# Mutating a minibinder against the glycerol uptake operon antiterminator

The starting design is an 87-residue minibinder that lays a four-stranded sheet against its target, the glycerol uptake operon antiterminator regulatory protein from Bacillaceae. All structures and binding outcomes described here are computed predictions, not measurements.

Target sequence: MVNIVDIVQSQVISSIKNEKDIRKAIDSTANITFILTGDIITTKDYIEQLKRAGKMTFVHMDFIEGLANTRSAITYIAKVWKPQGIITTKSNLIKYAKEEGLMTIQRIFLIDRNAIKKGIEIAHNCKPDAIEVLPGLMPTVIDELTKITNLPIIAGGLISNKEEILNGLRAGALAVSSGDPSLWNLEL

Starting design: MKIEEVAEELKKKFPFPIEDPEEVVEFLKEKADELMGKDDNAKFVKQFDEKQGYLNVRIKSEKGVYKVLVKSSGKVKIIPLEKREKR

This is the structural model for those sequences.
């Protein structure tokens, strides 16, 4: 079975926040894409377009309008939408997605030391394939996290230029996601 | 290019998935001088996940920063990460 580390070719992940940017993601060198827009009617088409273009697609469940945070929603995504994986803050959804053979990314917000400690404990219990940490502008925290967990770290949120991407990678992130299309063609 | 040569030597020298991440780090210490020039204060920081077969080594010095990603498949990627102006 291919794992999430093996599919990383570009260190930059395209996070699609607007339908208008799907074509830009398709035309970019970013081989992994996060879908942060759409609803139960439209998201399937977005996934199909990106998959036809050879992109590894992950659905950010927290951002899809009309999608319940339930086991049946996970089953529907796995059987009907067929993305490579999902991203969520909800650890029970991570467990359901694993049962369906989806790749899984647990979101963790870098609010304070207690929230971070709890987030890592939750991730170790539900065993996602990677963690996404937000905001991605905290390289010192990212560096510390690489020393307390073996889970691959994806840095995301508020990334707006190349130097911020490089800072995340230097801190040890597996990859860095950005919603800014101008950053999707960096050769990293 | 030296980067490609180092990656190819690593693929030939070690079994995949990596069994001993410390031996990989020692190999990279030997090669770092060729990549960046000598720096006795260079730091090598690793993250190793035996279950996923993930080894990420960051080589940090005043002269440069490199990310070495070793995948469970045996693919190796060495990425130069631009460093800040030195002080």
């Amino acid at each position: 079975m291919v794992n999430i580390v093996d599919i990383v070719q570009s260190q930059v992940i395209s996070s699609i926040k607007n339908e208008k940017d799907i074509r830009k993601a398709i035309d970019s060198t970013a081989n992994i894409t996060f879908i942060l827009t759409g609803d139960i009617i439209t998201t399937k088409d977005y996934i199909e377009q990106l998959k036809r273009a050879g992109k590894m697609t992950f659905v950010h469940m927290d951002f899809i309008e009309g999608l319940a945070n339930t086991r049946s929603a996970i089953t529907y995504i796995a059987k009907v939408w067929k993305p490579q994986g999902i991203i969520t803050t909800k650890s029970n959804l991570i467990k359901y997605a694993k049962e369906e053979g989806l790749m899984t990314i647990q979101r963790i917000f870098l609010i304070d030391r207690n929230a971070i400690k709890k987030g890592i404990e939750i991730a170790h219990n539900c065993k996602p394939d990677a963690i996404e940490v937000l905001p991605g502008l905290m390289p010192t925290v990212i560096d510390e996290l690489t020393k307390i967990t073996n889970l691959p770290i994806i840095a995301g949120g508020l990334i707006s230029n190349k130097e911020e991407i490089l800072n995340g990678l230097r801190a040890g992130a597996l990859a860095v996601s950005s919603g800014d299309p101008s950053l999707w063609n960096l050769e990293l | 290019m030296k980067i490609e040569e180092v990656a190819e030597e690593l693929k030939k020298k070690f079994p995949f998935p990596i069994e001993d991440p410390e031996e990989v780090v020692e190999f990279l210490k030997e090669k770092a001088d060729e990549l960046m020039g000598k720096d006795d204060n260079a730091k090598f920081v690793k993250q190793f996940d035996e279950k996923q077969g993930y080894l990420n080594v960051r080589i940090k010095s005043e002269k440069g920063v490199y990310k070495v990603l070793v995948k469970s498949s045996g693919k190796v990627k060495i990425i130069p990460l631009e460093k800040r102006e030195k002080r």

Target residues are always identified as such, and all others belong to the binder. On strand 1, Q47 rests against target T146 and N150. Strand 2 places Y54 against target V5 and P152, while R58 forms a salt bridge with target D143. On strand 3, K67 hydrogen-bonds to target Q11, and L69 meets target V5 and L174. Strand 4 sets I79 against target Q11 and L81 against target L169 and R170.

Each mutant is made from, and compared with, the current lead: the best design so far, initially the starting design.

## The face of the sheet

What happens when Y54I puts isoleucine in place of a tyrosine on strand 2?

Result: The modelled interface deteriorates with Y54I, and the mutation is dropped. Tyrosine lies against target V5 and P152, whereas isoleucine meets target N3 and V5. Nearby, Q52 loses its hydrogen bonds to target N3 and D129, and D49 leaves target N150, although V45 gains contact with target K147. The ring may help hold the neighbouring loop in position.

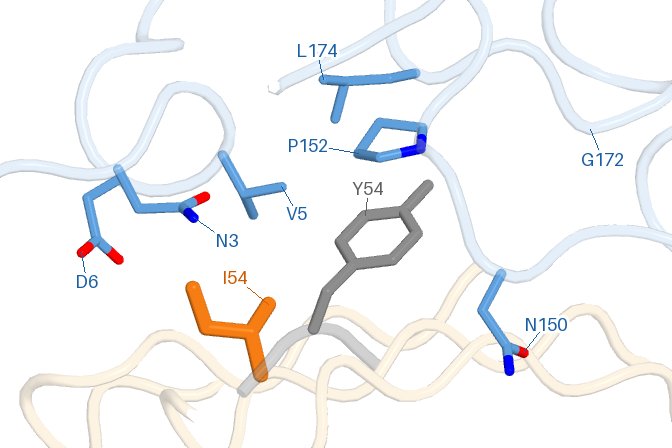
Y54I is shown near target N3, V5 and P152, with the old side chain gray, the new one orange and target residues blue. These views use one predicted model apiece and draw its polar contacts as dashes; the text follows the consensus of the predictions, so the two can differ.

Does it matter if I79L moves the branch point of a side chain on strand 4?

Result: I79L leaves the modelled interface about the same and is not kept. Isoleucine rests on target Q11, while leucine only grazes target Q11 and L169. K67 loses its hydrogen bond to target Q11, but new packing by V45 and Q52 may compensate.

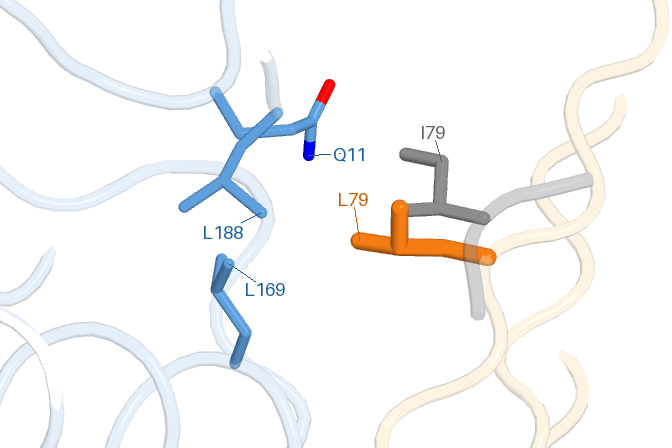
I79L is shown with target Q11, L169 and L188.

How does the design respond to L81A, further along strand 4?

Result: The modelled interface deteriorates sharply with L81A, so leucine stays. L81 sits against target L169 and R170, and with alanine there the binder cannot be placed reliably on the target. A methyl group is probably too short to reach the nonpolar surface offered by the target's leucine and the stem of its arginine.

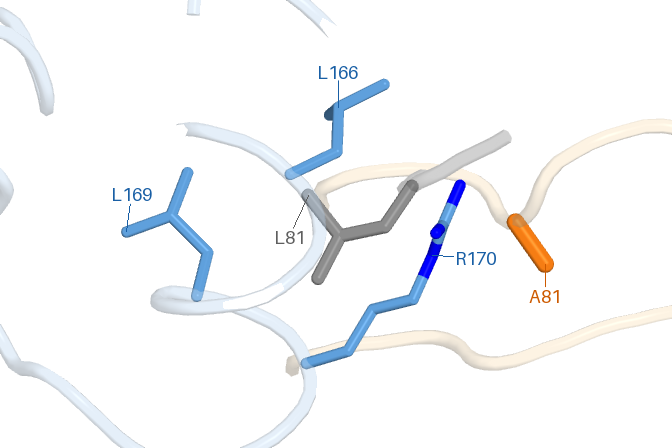
L81A is overlaid on the earlier design's pose, beside target L166, L169 and R170.

What does K46Y do by exchanging a charge for an aromatic ring on strand 1?

Result: K46Y improves the modelled interface, and this mutant becomes the current lead. Neither lysine nor tyrosine makes a lasting contact with the target, so the contacts do not explain the gain. Tyrosine generally suits strands and might steady the sheet.

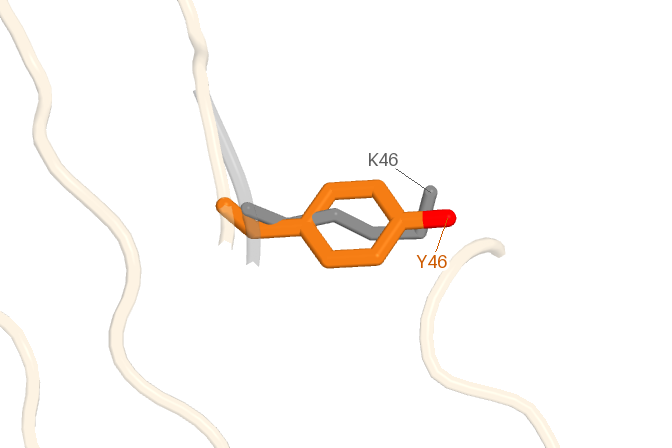
K46Y is shown with no target residue close enough to draw.

What follows when R58M places an uncharged chain on strand 2?

Result: R58M makes the modelled interface deteriorate greatly and is discarded. Arginine pairs with target D143, hydrogen-bonds to target T146 and the backbone of target A171, and lies against target A171 and G172. Methionine offers only packing, against target R170 and G172. K60 picks up a salt bridge to target D143, which suggests that pairing with this charge alone cannot replace arginine's polar network.

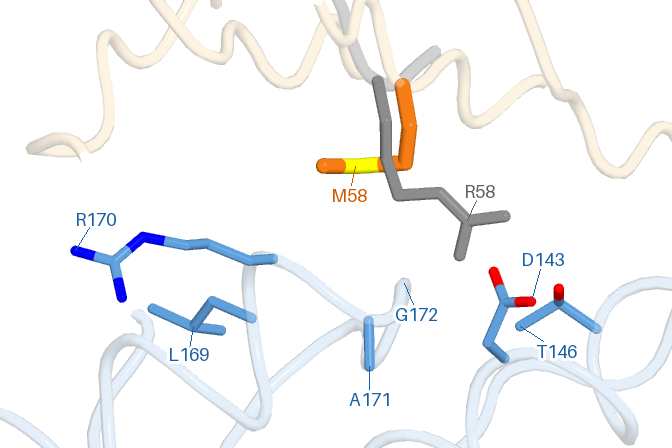
R58M appears among target D143, T146, R170, A171 and G172.

How does L81W, with its large ring, fare on strand 4?

Result: With L81W the modelled interface deteriorates severely, and the current lead stands. Tryptophan keeps leucine's contact with target R170 but loses target L169. Elsewhere, K60 trades the backbone of target R170 for target D143, and K67 lets go of target Q11. Since alanine also does poorly, fit seems to matter more here than sheer nonpolar bulk.

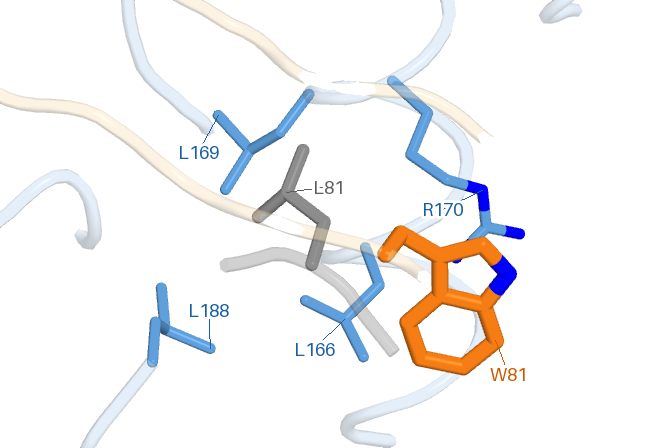
L81W is shown beside target L166, L169, R170 and L188.

What is the effect of K67M, which removes a charge from strand 3?

Result: The modelled interface improves with K67M, which joins K46Y in the current lead. Lysine hydrogen-bonds to target Q11 and the backbone of target A173 and L174; methionine instead nestles against target Q11 and L174. K77 now hydrogen-bonds to target Q11, R58 takes over the backbone of target R170 from K60, and K60 pairs with target D143. Burying a charge is costly, so a flexible nonpolar chain plausibly suits the surface at target L174 while neighbours supply the polar bonds.

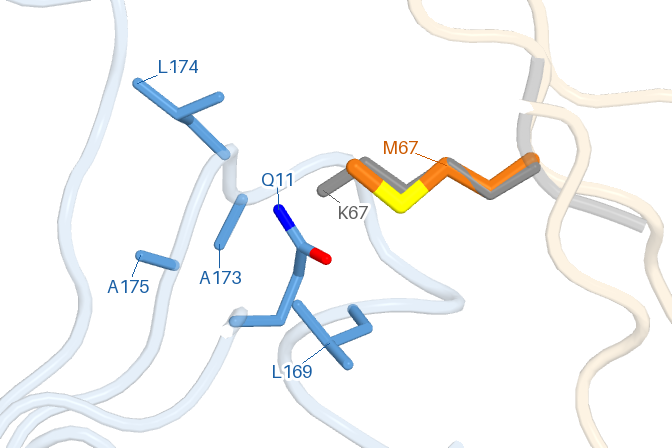
K67M is drawn with target Q11, L169, A173 and L174.

## Strand 4 and the loop leading into strand 2

Does P80A, which frees the backbone from a proline ring, make a difference?

Result: The modelled interface is essentially unchanged by P80A, and proline is retained. Neither residue holds a contact with the target from this spot on strand 4. K60 loses its salt bridge to target D143 and E82 its backbone hydrogen bond to target R170, so those links appear dispensable in this setting.

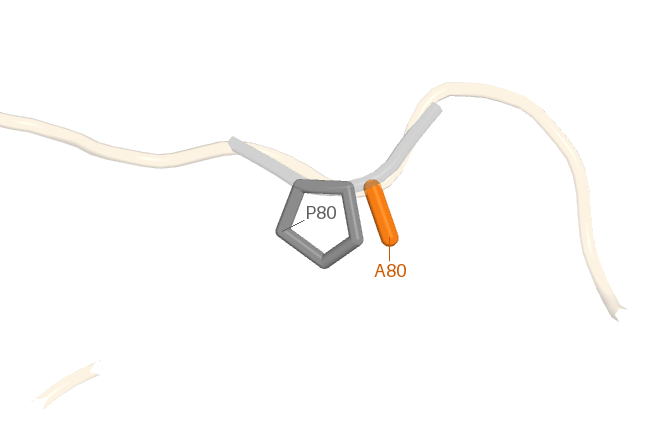
P80A is shown without target residues, as none lies close enough.

How does I79L behave now that the current lead carries K46Y and K67M?

Result: I79L again leaves the modelled interface much as it is, and is set aside. Here both isoleucine and leucine lie against target Q11 and L188, and the mutant gains a backbone hydrogen bond from F48 to target N150. This patch seems to accept either branching pattern.

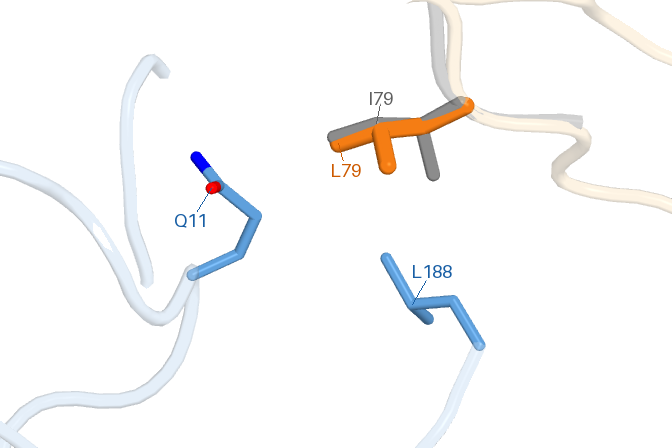
I79L appears next to target Q11 and L188.

What comes of K51Q, in the loop between strands 1 and 2?

Result: K51Q brings no real change in the modelled interface and is not carried forward. Lysine only brushes target K127, and glutamine has no persistent partner. L81 gains contact with target L166. Removing a positive charge near another might relieve repulsion, but these lysines probably meet too loosely for that to matter.

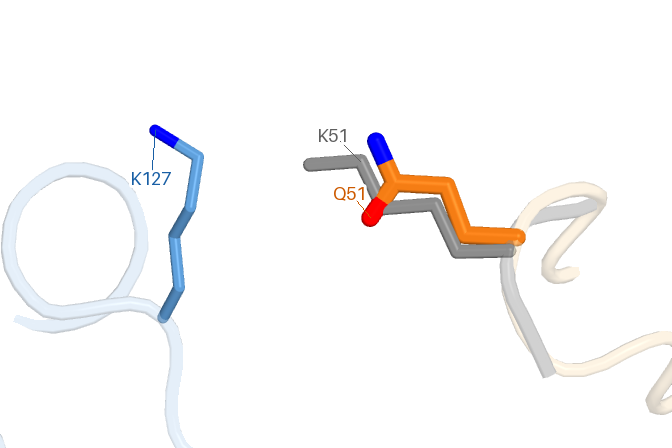
K51Q is shown near target K127.

What happens when Y54V puts a small branched residue on strand 2?

Result: The modelled interface holds about level with Y54V, and the current lead keeps tyrosine. The ring covers target V5, P152 and L174, while valine meets target N3 and V5. As with Y54I, Q52 loses its hydrogen bonds and D49 leaves target N150. This time, however, D49 gains a hydrogen bond to target N3, and the F48 backbone bonds to target N150. These may offset the losses, although the two mutants come from different leads, so valine cannot be ranked directly against isoleucine.

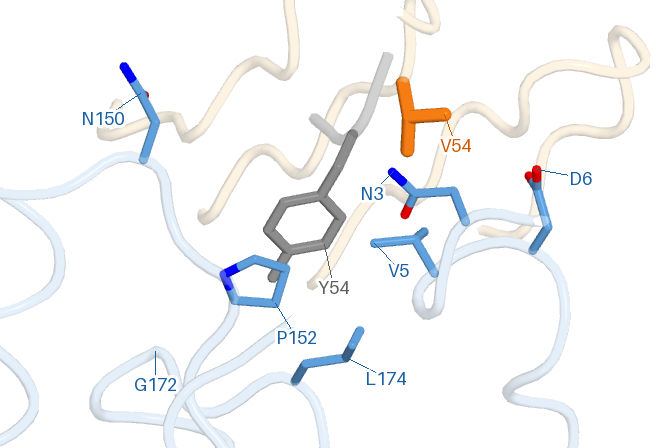
Y54V is drawn with target N3, V5, P152 and L174.

## Helix 1 and the region around target R170

What does I3K do by introducing a charge into the binder's first helix?

Result: With I3K the modelled interface improves, and the current lead now carries I3K, K46Y and K67M. Neither residue at position 3 keeps in touch with the target, and M67 loses its packing against target Q11. These contacts offer no explanation for the improvement.

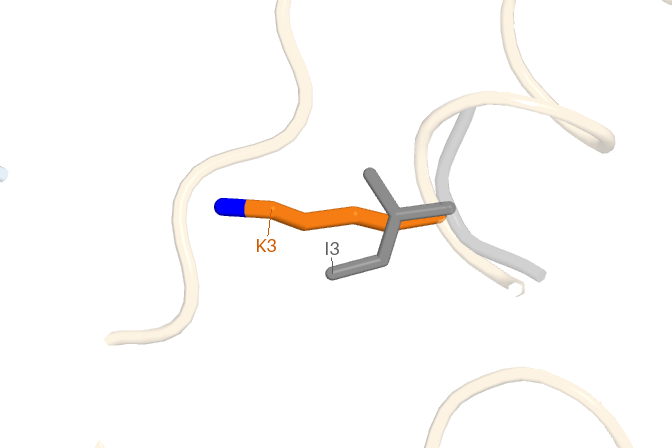
I3K is shown with no target residue near enough to include.

Does reversing a charge on strand 4 with E82R alter the picture?

Result: The modelled interface stays about the same under E82R, which is not adopted. Both residues hydrogen-bond to target R170 through their own backbone. Such a bond needs no particular side chain, which probably explains the tolerance.

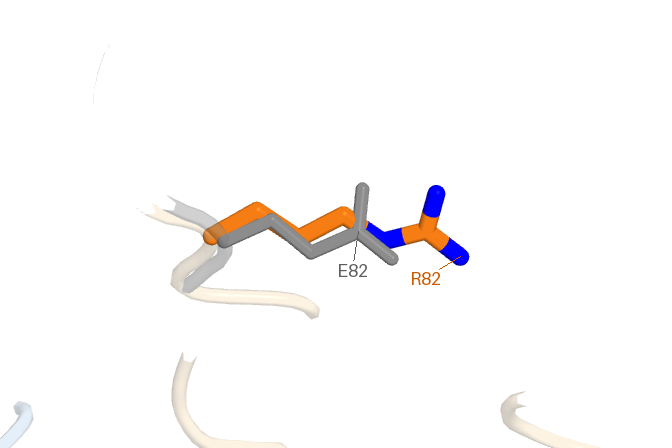
E82R appears without target residues, none being close enough to draw.

How does the design fare when R58V shortens a side chain on strand 2?

Result: R58V causes the modelled interface to deteriorate, so arginine remains. Valine touches only target R170, giving up the salt bridge to target D143 and the hydrogen bonds to target T146 and the backbone of target R170 and A171. K60 also parts from target D143. Extra packing by M67 and L81 apparently falls short of compensating. Together with R58M, this suggests that the site favors a long side chain with a charged, hydrogen-bonding tip.

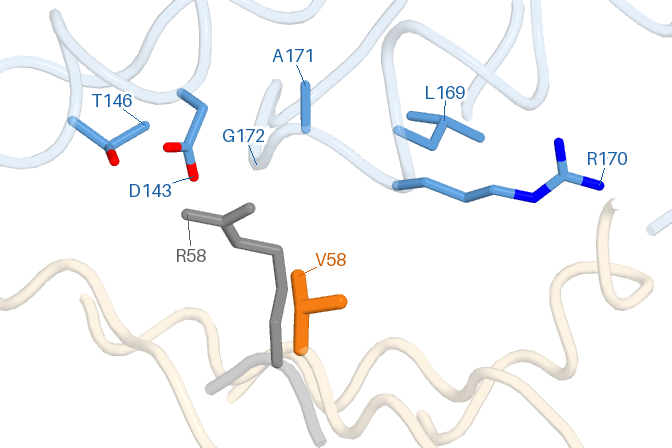
R58V is shown among target D143, T146, R170 and A171.

What is the effect of L81T, which brings a small polar residue to strand 4?

Result: The modelled interface deteriorates with L81T, and the mutation is left behind. Threonine preserves the packing and backbone hydrogen bond with target R170, but touches target L166 in place of target L169. M67 gains contact with target L169 without making up the difference. Like the alanine and tryptophan mutants, this points to a preference for leucine's size and shape.

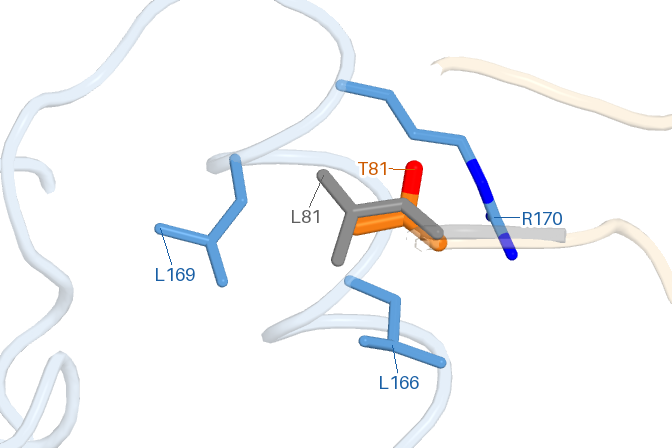
L81T is drawn beside target L166, L169 and R170.

## The loop facing the target's N-terminus

What changes when S72Q lengthens a polar side chain between strands 3 and 4?

Result: S72Q makes little difference to the modelled interface, and serine stays. Serine hydrogen-bonds to target N3 and D6. Glutamine keeps target D6 and reaches the backbone of target M1, in what looks like an even exchange.

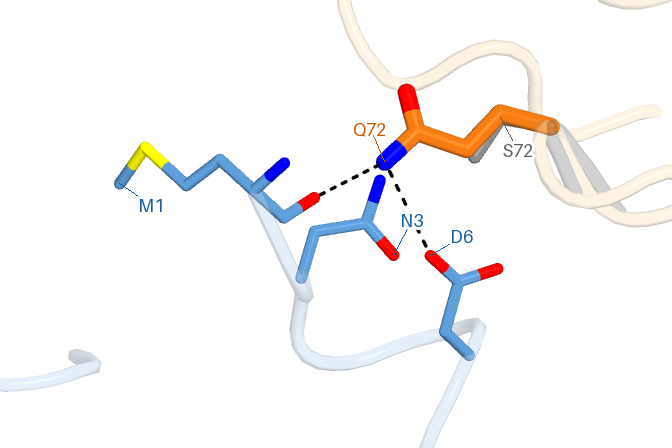
S72Q is shown with target M1, N3 and D6.

How does a positive charge behave at the same position, in S72R?

Result: The modelled interface is about as good with S72R, and the current lead is unchanged. Serine's side-chain hydrogen bonds give way to a bond from the binder's backbone to target D6, with which arginine forms no salt bridge. Elsewhere, R84 gains contact with target E163. Serine's particular bonds do not seem essential.

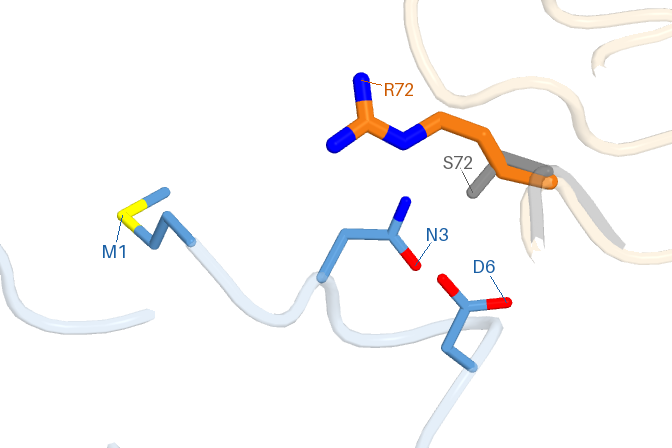
S72R appears beside target M1, N3 and D6.

## The whole interface

The best design carries I3K, K46Y and K67M. Its modelled interface improves greatly on that of the starting design and is predicted with confidence.

Final design: MKKEEVAEELKKKFPFPIEDPEEVVEFLKEKADELMGKDDNAKFVYQFDEKQGYLNVRIKSEKGVYMVLVKSSGKVKIIPLEKREKR

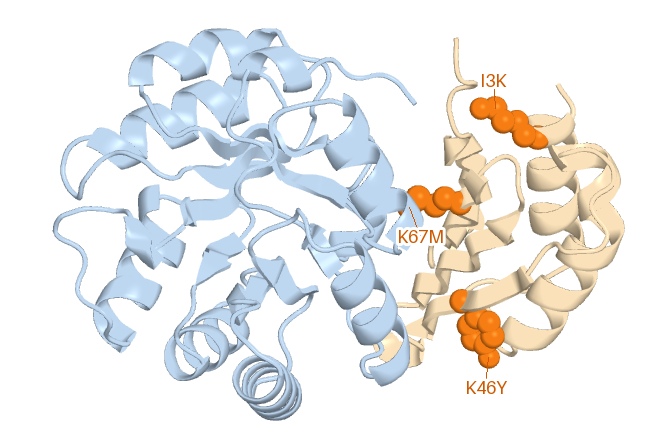
The final complex is shown with the target pale blue, the binder pale orange and the side chains that differ from the start as orange spheres.

The predictions favor a sheet anchored by R58 and L81. At position 58 they favor arginine, which links target D143 and T146 to the target backbone at R170 and A171. At position 81 they favor a medium-sized nonpolar side chain, leucine, against target L169 and R170. At position 67, beside target L174, methionine is preferred to lysine. Y54 covers target V5, P152 and L174, and neither smaller replacement does better.

Around these, Q47, Q52, N56, K71 and K77 hydrogen-bond to the target's backbone in the model, though no mutant tests them directly. Positions 51, 72, 79, 80 and 82 tolerate the substitutions tried. K3 and Y46 are favored despite having no lasting target contact, so positions outside the contact surface also deserve attention.

For predicted binding, the changes to avoid are nonpolar replacements for R58, small or very bulky replacements for L81 and, at least in the starting design, isoleucine in place of Y54.